Nanobody replacements against a DUF3848 domain-containing protein

The target was a DUF3848 domain-containing protein from Agathobacter rectalis.

Target sequence: MDENVIEIKKQVRKVIELLEQRIILEPNRPILKTLYDRYMKAEEIISSNEDISKIMISGGCRAYLDAFSDYMNPLLGEMDKAEKMLSNLKK

Starting nanobody, numbered sequentially along the chain: QVQLQESGGGLVQAGGSLRLSCAASGNISNIRIYGWYRQAPGKEREFVAGIYRGTTLYADSVKGRFTISRDNAKNTVYLQMNSLKPEDTAVYYCAAFDRKDQDFYWGQGTQVTVSS

All structures and binding effects here were computed, and only experiments could confirm them.

The p.Phe104Ile mutant was dropped, with far worse predicted binding than the starting baseline. In the binder's CDR3 loop, Phe104 had rested against target Ile23 and Pro27. Isoleucine is also hydrophobic, yet no reliable complex emerged, suggesting that this patch needed a broad, flat ring.

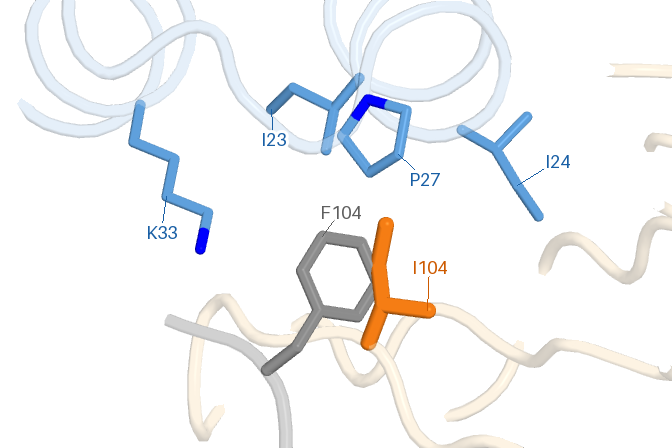
The p.Phe104Ile site near target Ile23, Ile24, Pro27 and Lys33, with the old side chain gray, the new orange and target residues blue. The close-ups each come from a single predicted structure, whose polar contacts are dashed; the text counts only contacts that most of the models share.

Next to the baseline, p.Tyr52Trp was predicted to bind about equally well, and was not kept. In CDR2, Tyr52 had lain against target Glu20, Gln21 and Ile24 and hydrogen-bonded to Gln21. Tryptophan retained only the Gln21 packing, so the other contacts seemed dispensable.

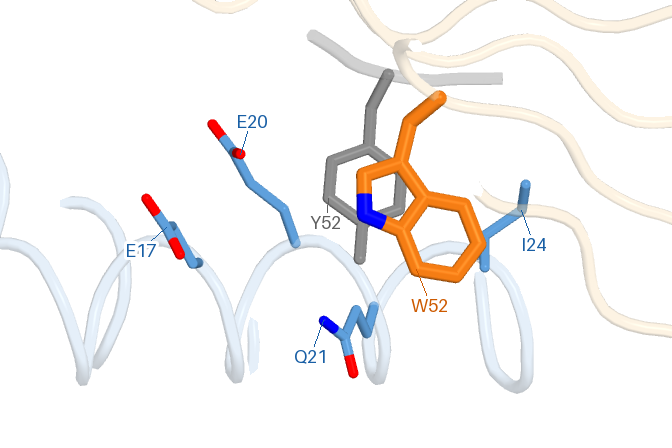
The p.Tyr52Trp site with target Glu17, Glu20, Gln21 and Ile24.

Predicted affinity for p.Leu57Gly was severely compromised. Leu57, also in CDR2, had packed against target Gln21, and the mutant could not be placed with confidence. Glycine removes the side chain and loosens the backbone, and either effect could have been responsible.

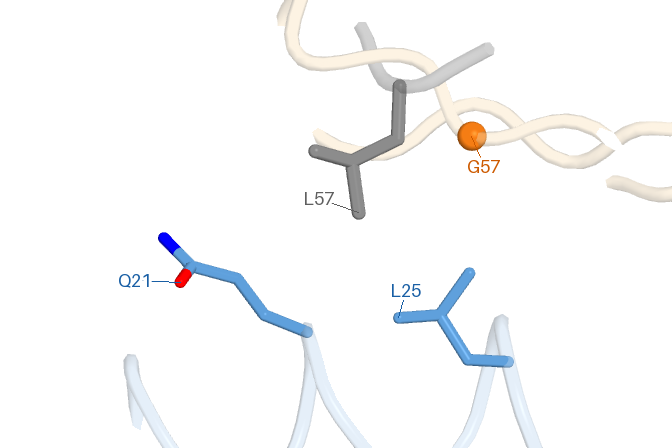
The p.Leu57Gly site with target Gln21 and Leu25.

According to the model, p.Asn30Gly likely enhanced binding, and it became the baseline. Neither residue at this CDR1 position touched the target consistently, so contacts did not explain the gain. Glycine may have let the loop adopt a more suitable shape.

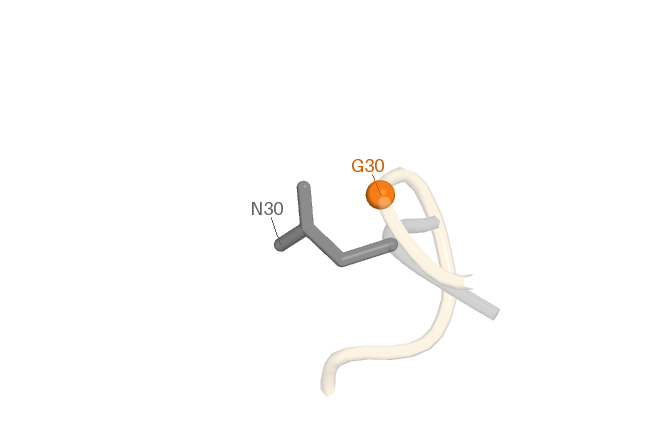
The p.Asn30Gly site, with no target residue near enough to draw.

The p.Leu57Phe/p.Arg99Ile mutant was expected to bind far less avidly than the baseline. There, Leu57 touched target Leu25, while CDR3 Arg99 lay against target Tyr36 and Met40 and formed salt bridges with target Asp37 and Glu44. No dependable complex remained. Added bulk at 57 or lost charge at 99 could have been the cause.

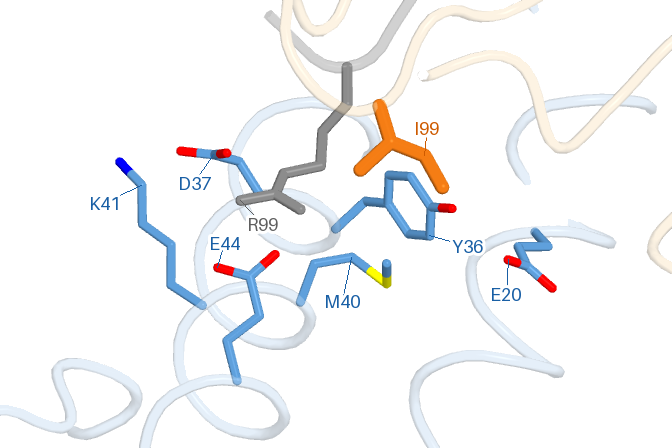
The p.Arg99Ile replacement overlaid on the earlier pose, near target Tyr36, Asp37, Met40 and Glu44.

The p.Arg99Tyr/p.Phe104Arg mutant was discarded, its predicted binding far weaker and its placement uncertain. Tyrosine could not reproduce the salt bridges of Arg99. Arginine at 104 brought a positive charge where phenylalanine had met target Ile23, Pro27 and Lys33, a largely nonpolar patch with a positive charge of its own. Either replacement could have done the damage.

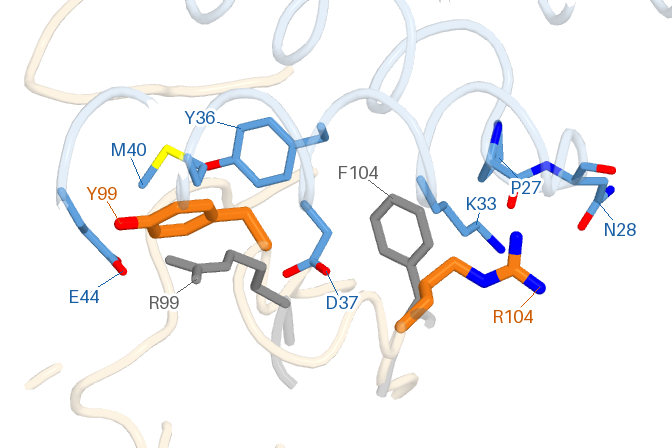
The p.Arg99Tyr/p.Phe104Arg replacements overlaid on the earlier pose, near target Pro27, Lys33, Tyr36 and Asp37.

Compared with the baseline, p.Ile33Phe/p.Arg99Asn was predicted to bind about as well, and was not adopted. CDR1 Ile33 had contacted target Glu20, Ile24 and Tyr36, whereas phenylalanine reached only Ile24. Asn99 merely grazed the target. The binder shifted, however, and its framework Glu44 and Arg45 backbone hydrogen-bonded to target Asn28, while its Tyr52 bonded to Glu20. These bonds may have offset the lost salt bridges.

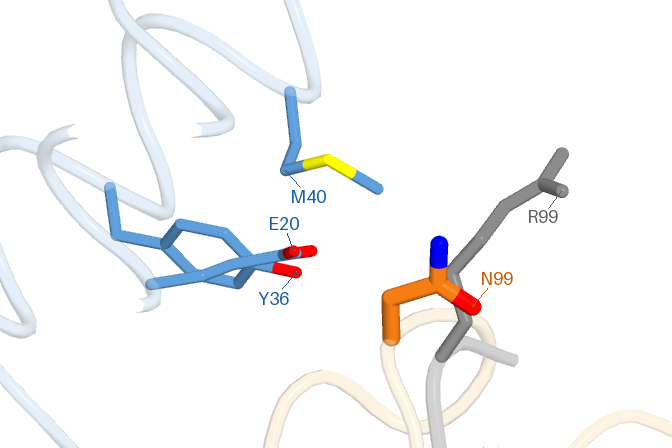
The p.Arg99Asn site near target Glu20, Tyr36 and Met40, with the old binder overlaid on the new pose.

For p.Arg99Lys, predicted affinity was compromised. Lysine preserved the charge but lost the salt bridges to target Asp37 and Glu44 and only brushed Tyr36 and Met40. In this pose, arginine's longer reach and flat guanidinium group apparently mattered beyond charge alone.

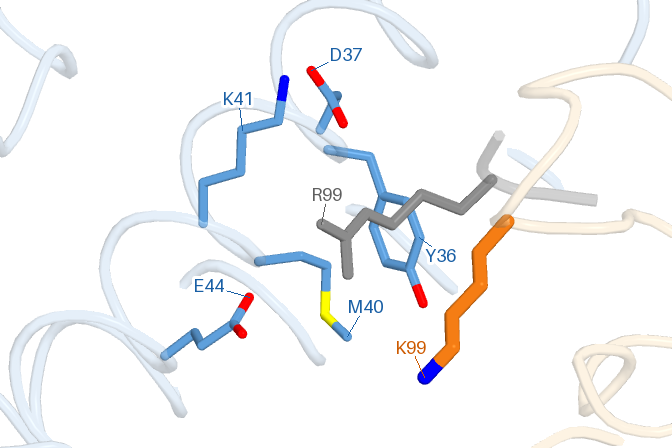
The p.Arg99Lys site with target Tyr36, Asp37, Met40 and Glu44.

The model suggested that p.Thr56Leu had little effect on binding, so the baseline stood. Neither residue at this CDR2 position made a lasting target contact. Elsewhere, target Glu20 traded its salt bridge with binder Arg53 for one with Arg99, among other rearrangements that apparently balanced out.

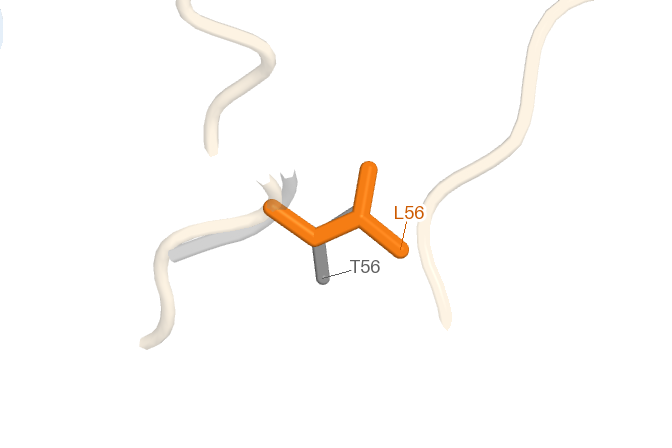
The p.Thr56Leu site, with the old binder overlaid on the new pose and no target residue nearby.

Made on the Gly30 baseline, p.Phe104Ile was expected to bind far less avidly. Phenylalanine had covered target Ile23, Pro27 and Lys33, and isoleucine again yielded no trustworthy complex. The CDR1 change had evidently not relieved the need for the ring.

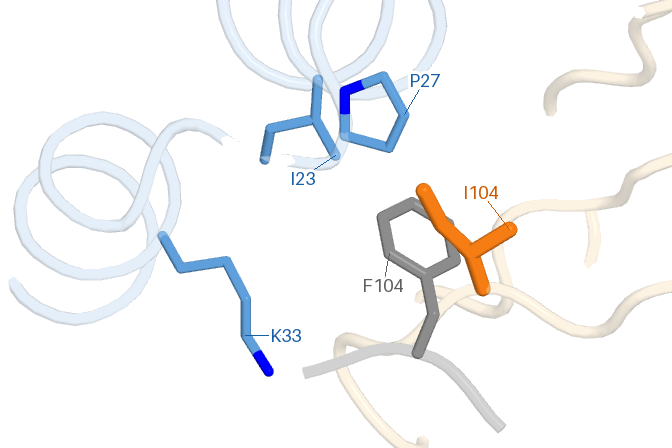
The p.Phe104Ile site with target Ile23, Pro27 and Lys33.

The p.Arg99Gly mutant was dropped, with weaker predicted binding. Glycine gave up arginine's salt bridges and scarcely reached target Tyr36. The bridge between binder Asp103 and target Lys33 also disappeared, hinting that Arg99 helped position its loop.

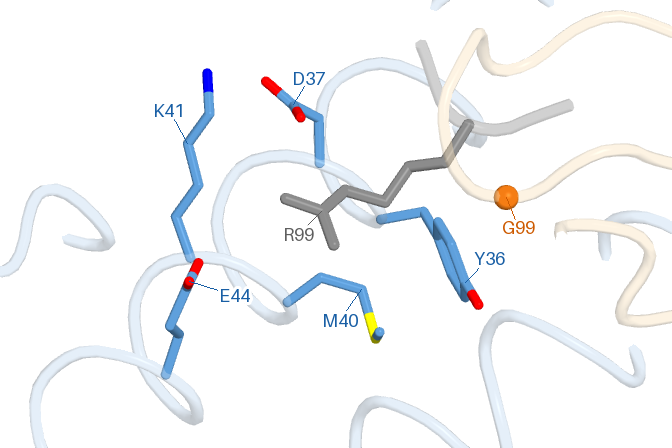
The p.Arg99Gly site with target Tyr36, Asp37, Met40 and Glu44.

Against the baseline, p.Ile33Val was predicted to bind better, and it was carried forward. Valine, one carbon smaller, kept the contact with target Ile24 but gave up Glu20 and Tyr36. Binder Arg32 took over the Glu20 salt bridge from Arg53, and framework Tyr37 gained packing against Ile24. The smaller side chain may have let its neighbors settle more favorably.

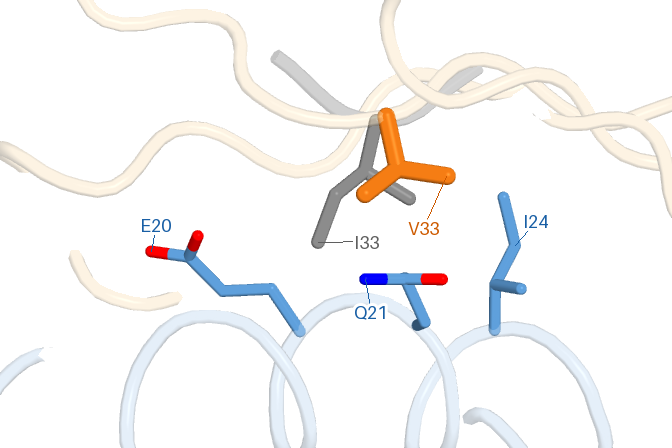
The p.Ile33Val site near target Glu20, Gln21 and Ile24, with the old binder overlaid on the new pose.

Predicted affinity for p.Leu57Met/p.Gln102Ile improved, making this mutant the baseline. Leu57 had by then only skimmed target Gln21 and Leu25, whereas flexible methionine reached Ile24. In CDR3, Gln102 had touched target Tyr36 and Met40, while isoleucine lay against Lys33, Tyr36 and Asp37. Binder Tyr52 also gained a hydrogen bond to target Glu20, and Arg99 one to Tyr36. Better nonpolar packing was a plausible explanation, but neither replacement was tested alone.

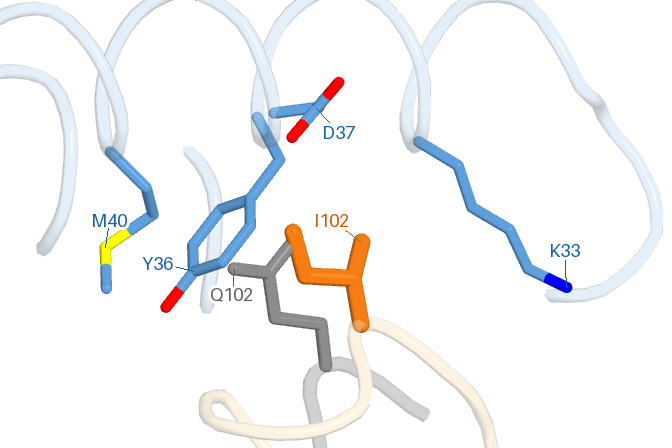
The p.Gln102Ile site with target Lys33, Tyr36, Asp37 and Met40.

By the model's estimate, p.Gly50Asp likely diminished binding greatly. Gly50 in CDR2 had sat just within reach of target Ile24, and the mutant had no convincing placement. Aspartate probably forced both bulk and charge into a tight, hydrophobic space.

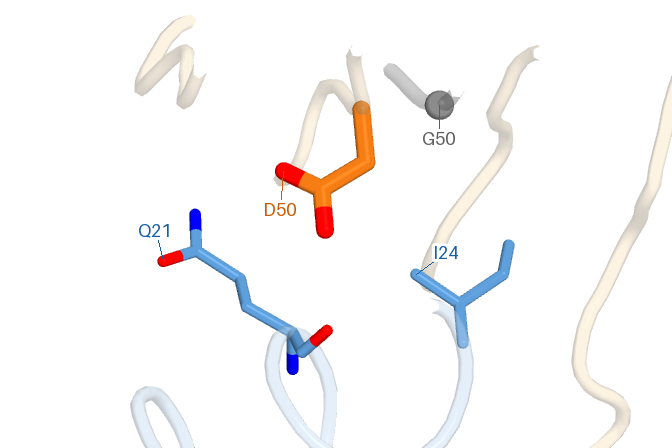
The p.Gly50Asp site with target Gln21 and Ile24.

The p.Thr55Gln mutant was expected to bind much as the baseline did, and was not retained. Both side chains made only glancing contact with target Gln21, suggesting that this CDR2 position lay at a tolerant edge of the interface.

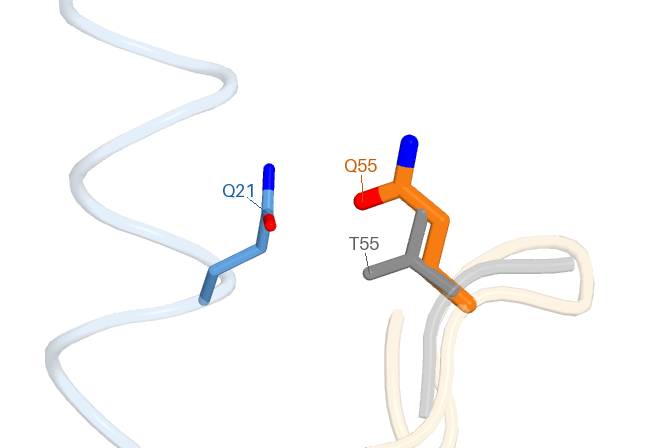
The p.Thr55Gln site with target Gln21.

On this later baseline, p.Phe104Ile was dropped, with far weaker predicted binding. Phenylalanine had spanned target Ile23, Ile24 and Pro27, but isoleucine reached only Ile23 and Pro27. Binder Phe47 and Met57 lost Ile24 too. New contacts with target Leu25 and Glu20 did not appear to compensate, suggesting that the ring helped seat the binder around Ile24.

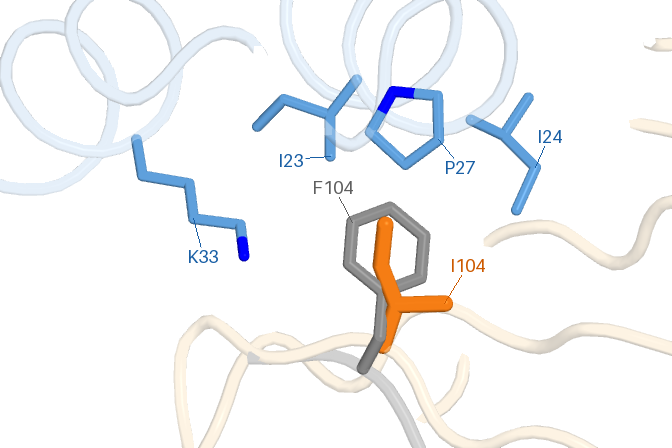
The p.Phe104Ile site with target Ile23, Ile24, Pro27 and Lys33.

Next to the baseline, p.Tyr34Phe/p.Gly50Pro was predicted to bind far worse. CDR1 Tyr34 had lightly touched target Ile24, and phenylalanine made no consistent contact. Pro50, like glycine, only grazed Ile24. Binder Phe47 and Phe104 both lost that residue, although the framework gained hydrogen bonds to target Asn28. Proline may have distorted the backbone, but the missing tyrosine hydroxyl could also have mattered.

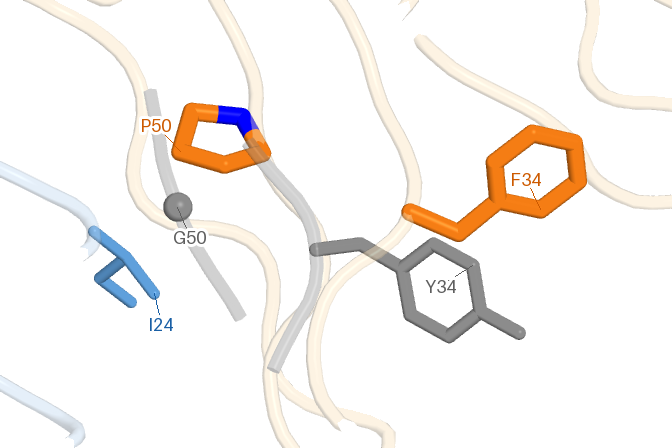
The p.Tyr34Phe/p.Gly50Pro sites with target Ile24.

The best design overall carried p.Asn30Gly/p.Ile33Val/p.Leu57Met/p.Gln102Ile. It had a confidently modelled interface and was predicted to bind far better than the starting nanobody.

Final sequence: QVQLQESGGGLVQAGGSLRLSCAASGNISGIRVYGWYRQAPGKEREFVAGIYRGTTMYADSVKGRFTISRDNAKNTVYLQMNSLKPEDTAVYYCAAFDRKDIDFYWGQGTQVTVSS

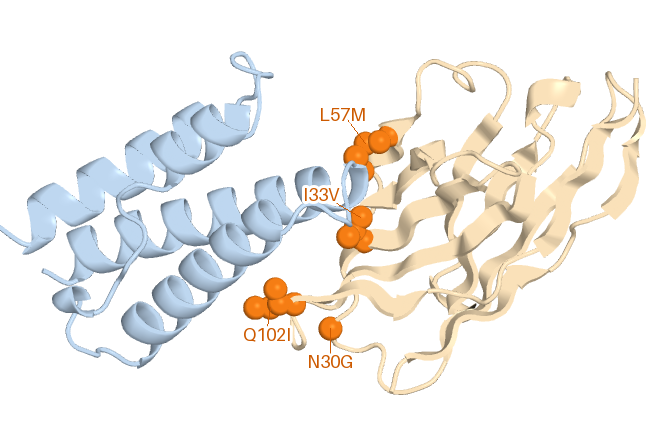
The final complex, with the target pale blue, the binder pale orange and side chains differing from the start shown as orange spheres.

The predictions favored a binder that enclosed the hydrophobic patch of target Ile23, Ile24, Leu25 and Pro27. Binder Phe104 had the clearest support, since isoleucine fared badly there in every background. Binder Phe47, Phe97 and Trp106 added aromatic packing, and Tyr37 hydrogen-bonded to the backbone of target Ile24, although none of these was varied. Beside that same isoleucine, the favored binder residues were a small valine at 33 and a flexible methionine at 57. Away from the target, glycine was preferred at 30.

Around this patch, the best design met target Glu20 with binder Arg32, Tyr52 and Arg99, and target Lys33 with binder Asp103. Binder Arg99 and Ile102, the latter introduced together with Met57, both lay against target Tyr36. Arginine was preferable to lysine or glycine at 99, though a shifted double mutant managed without it. Binder positions 52, 55 and 56 tolerated the replacements tried. The predictions argued against removing the ring at 104, stripping the side chain from 57, or replacing Gly50 with aspartate or, less certainly, proline.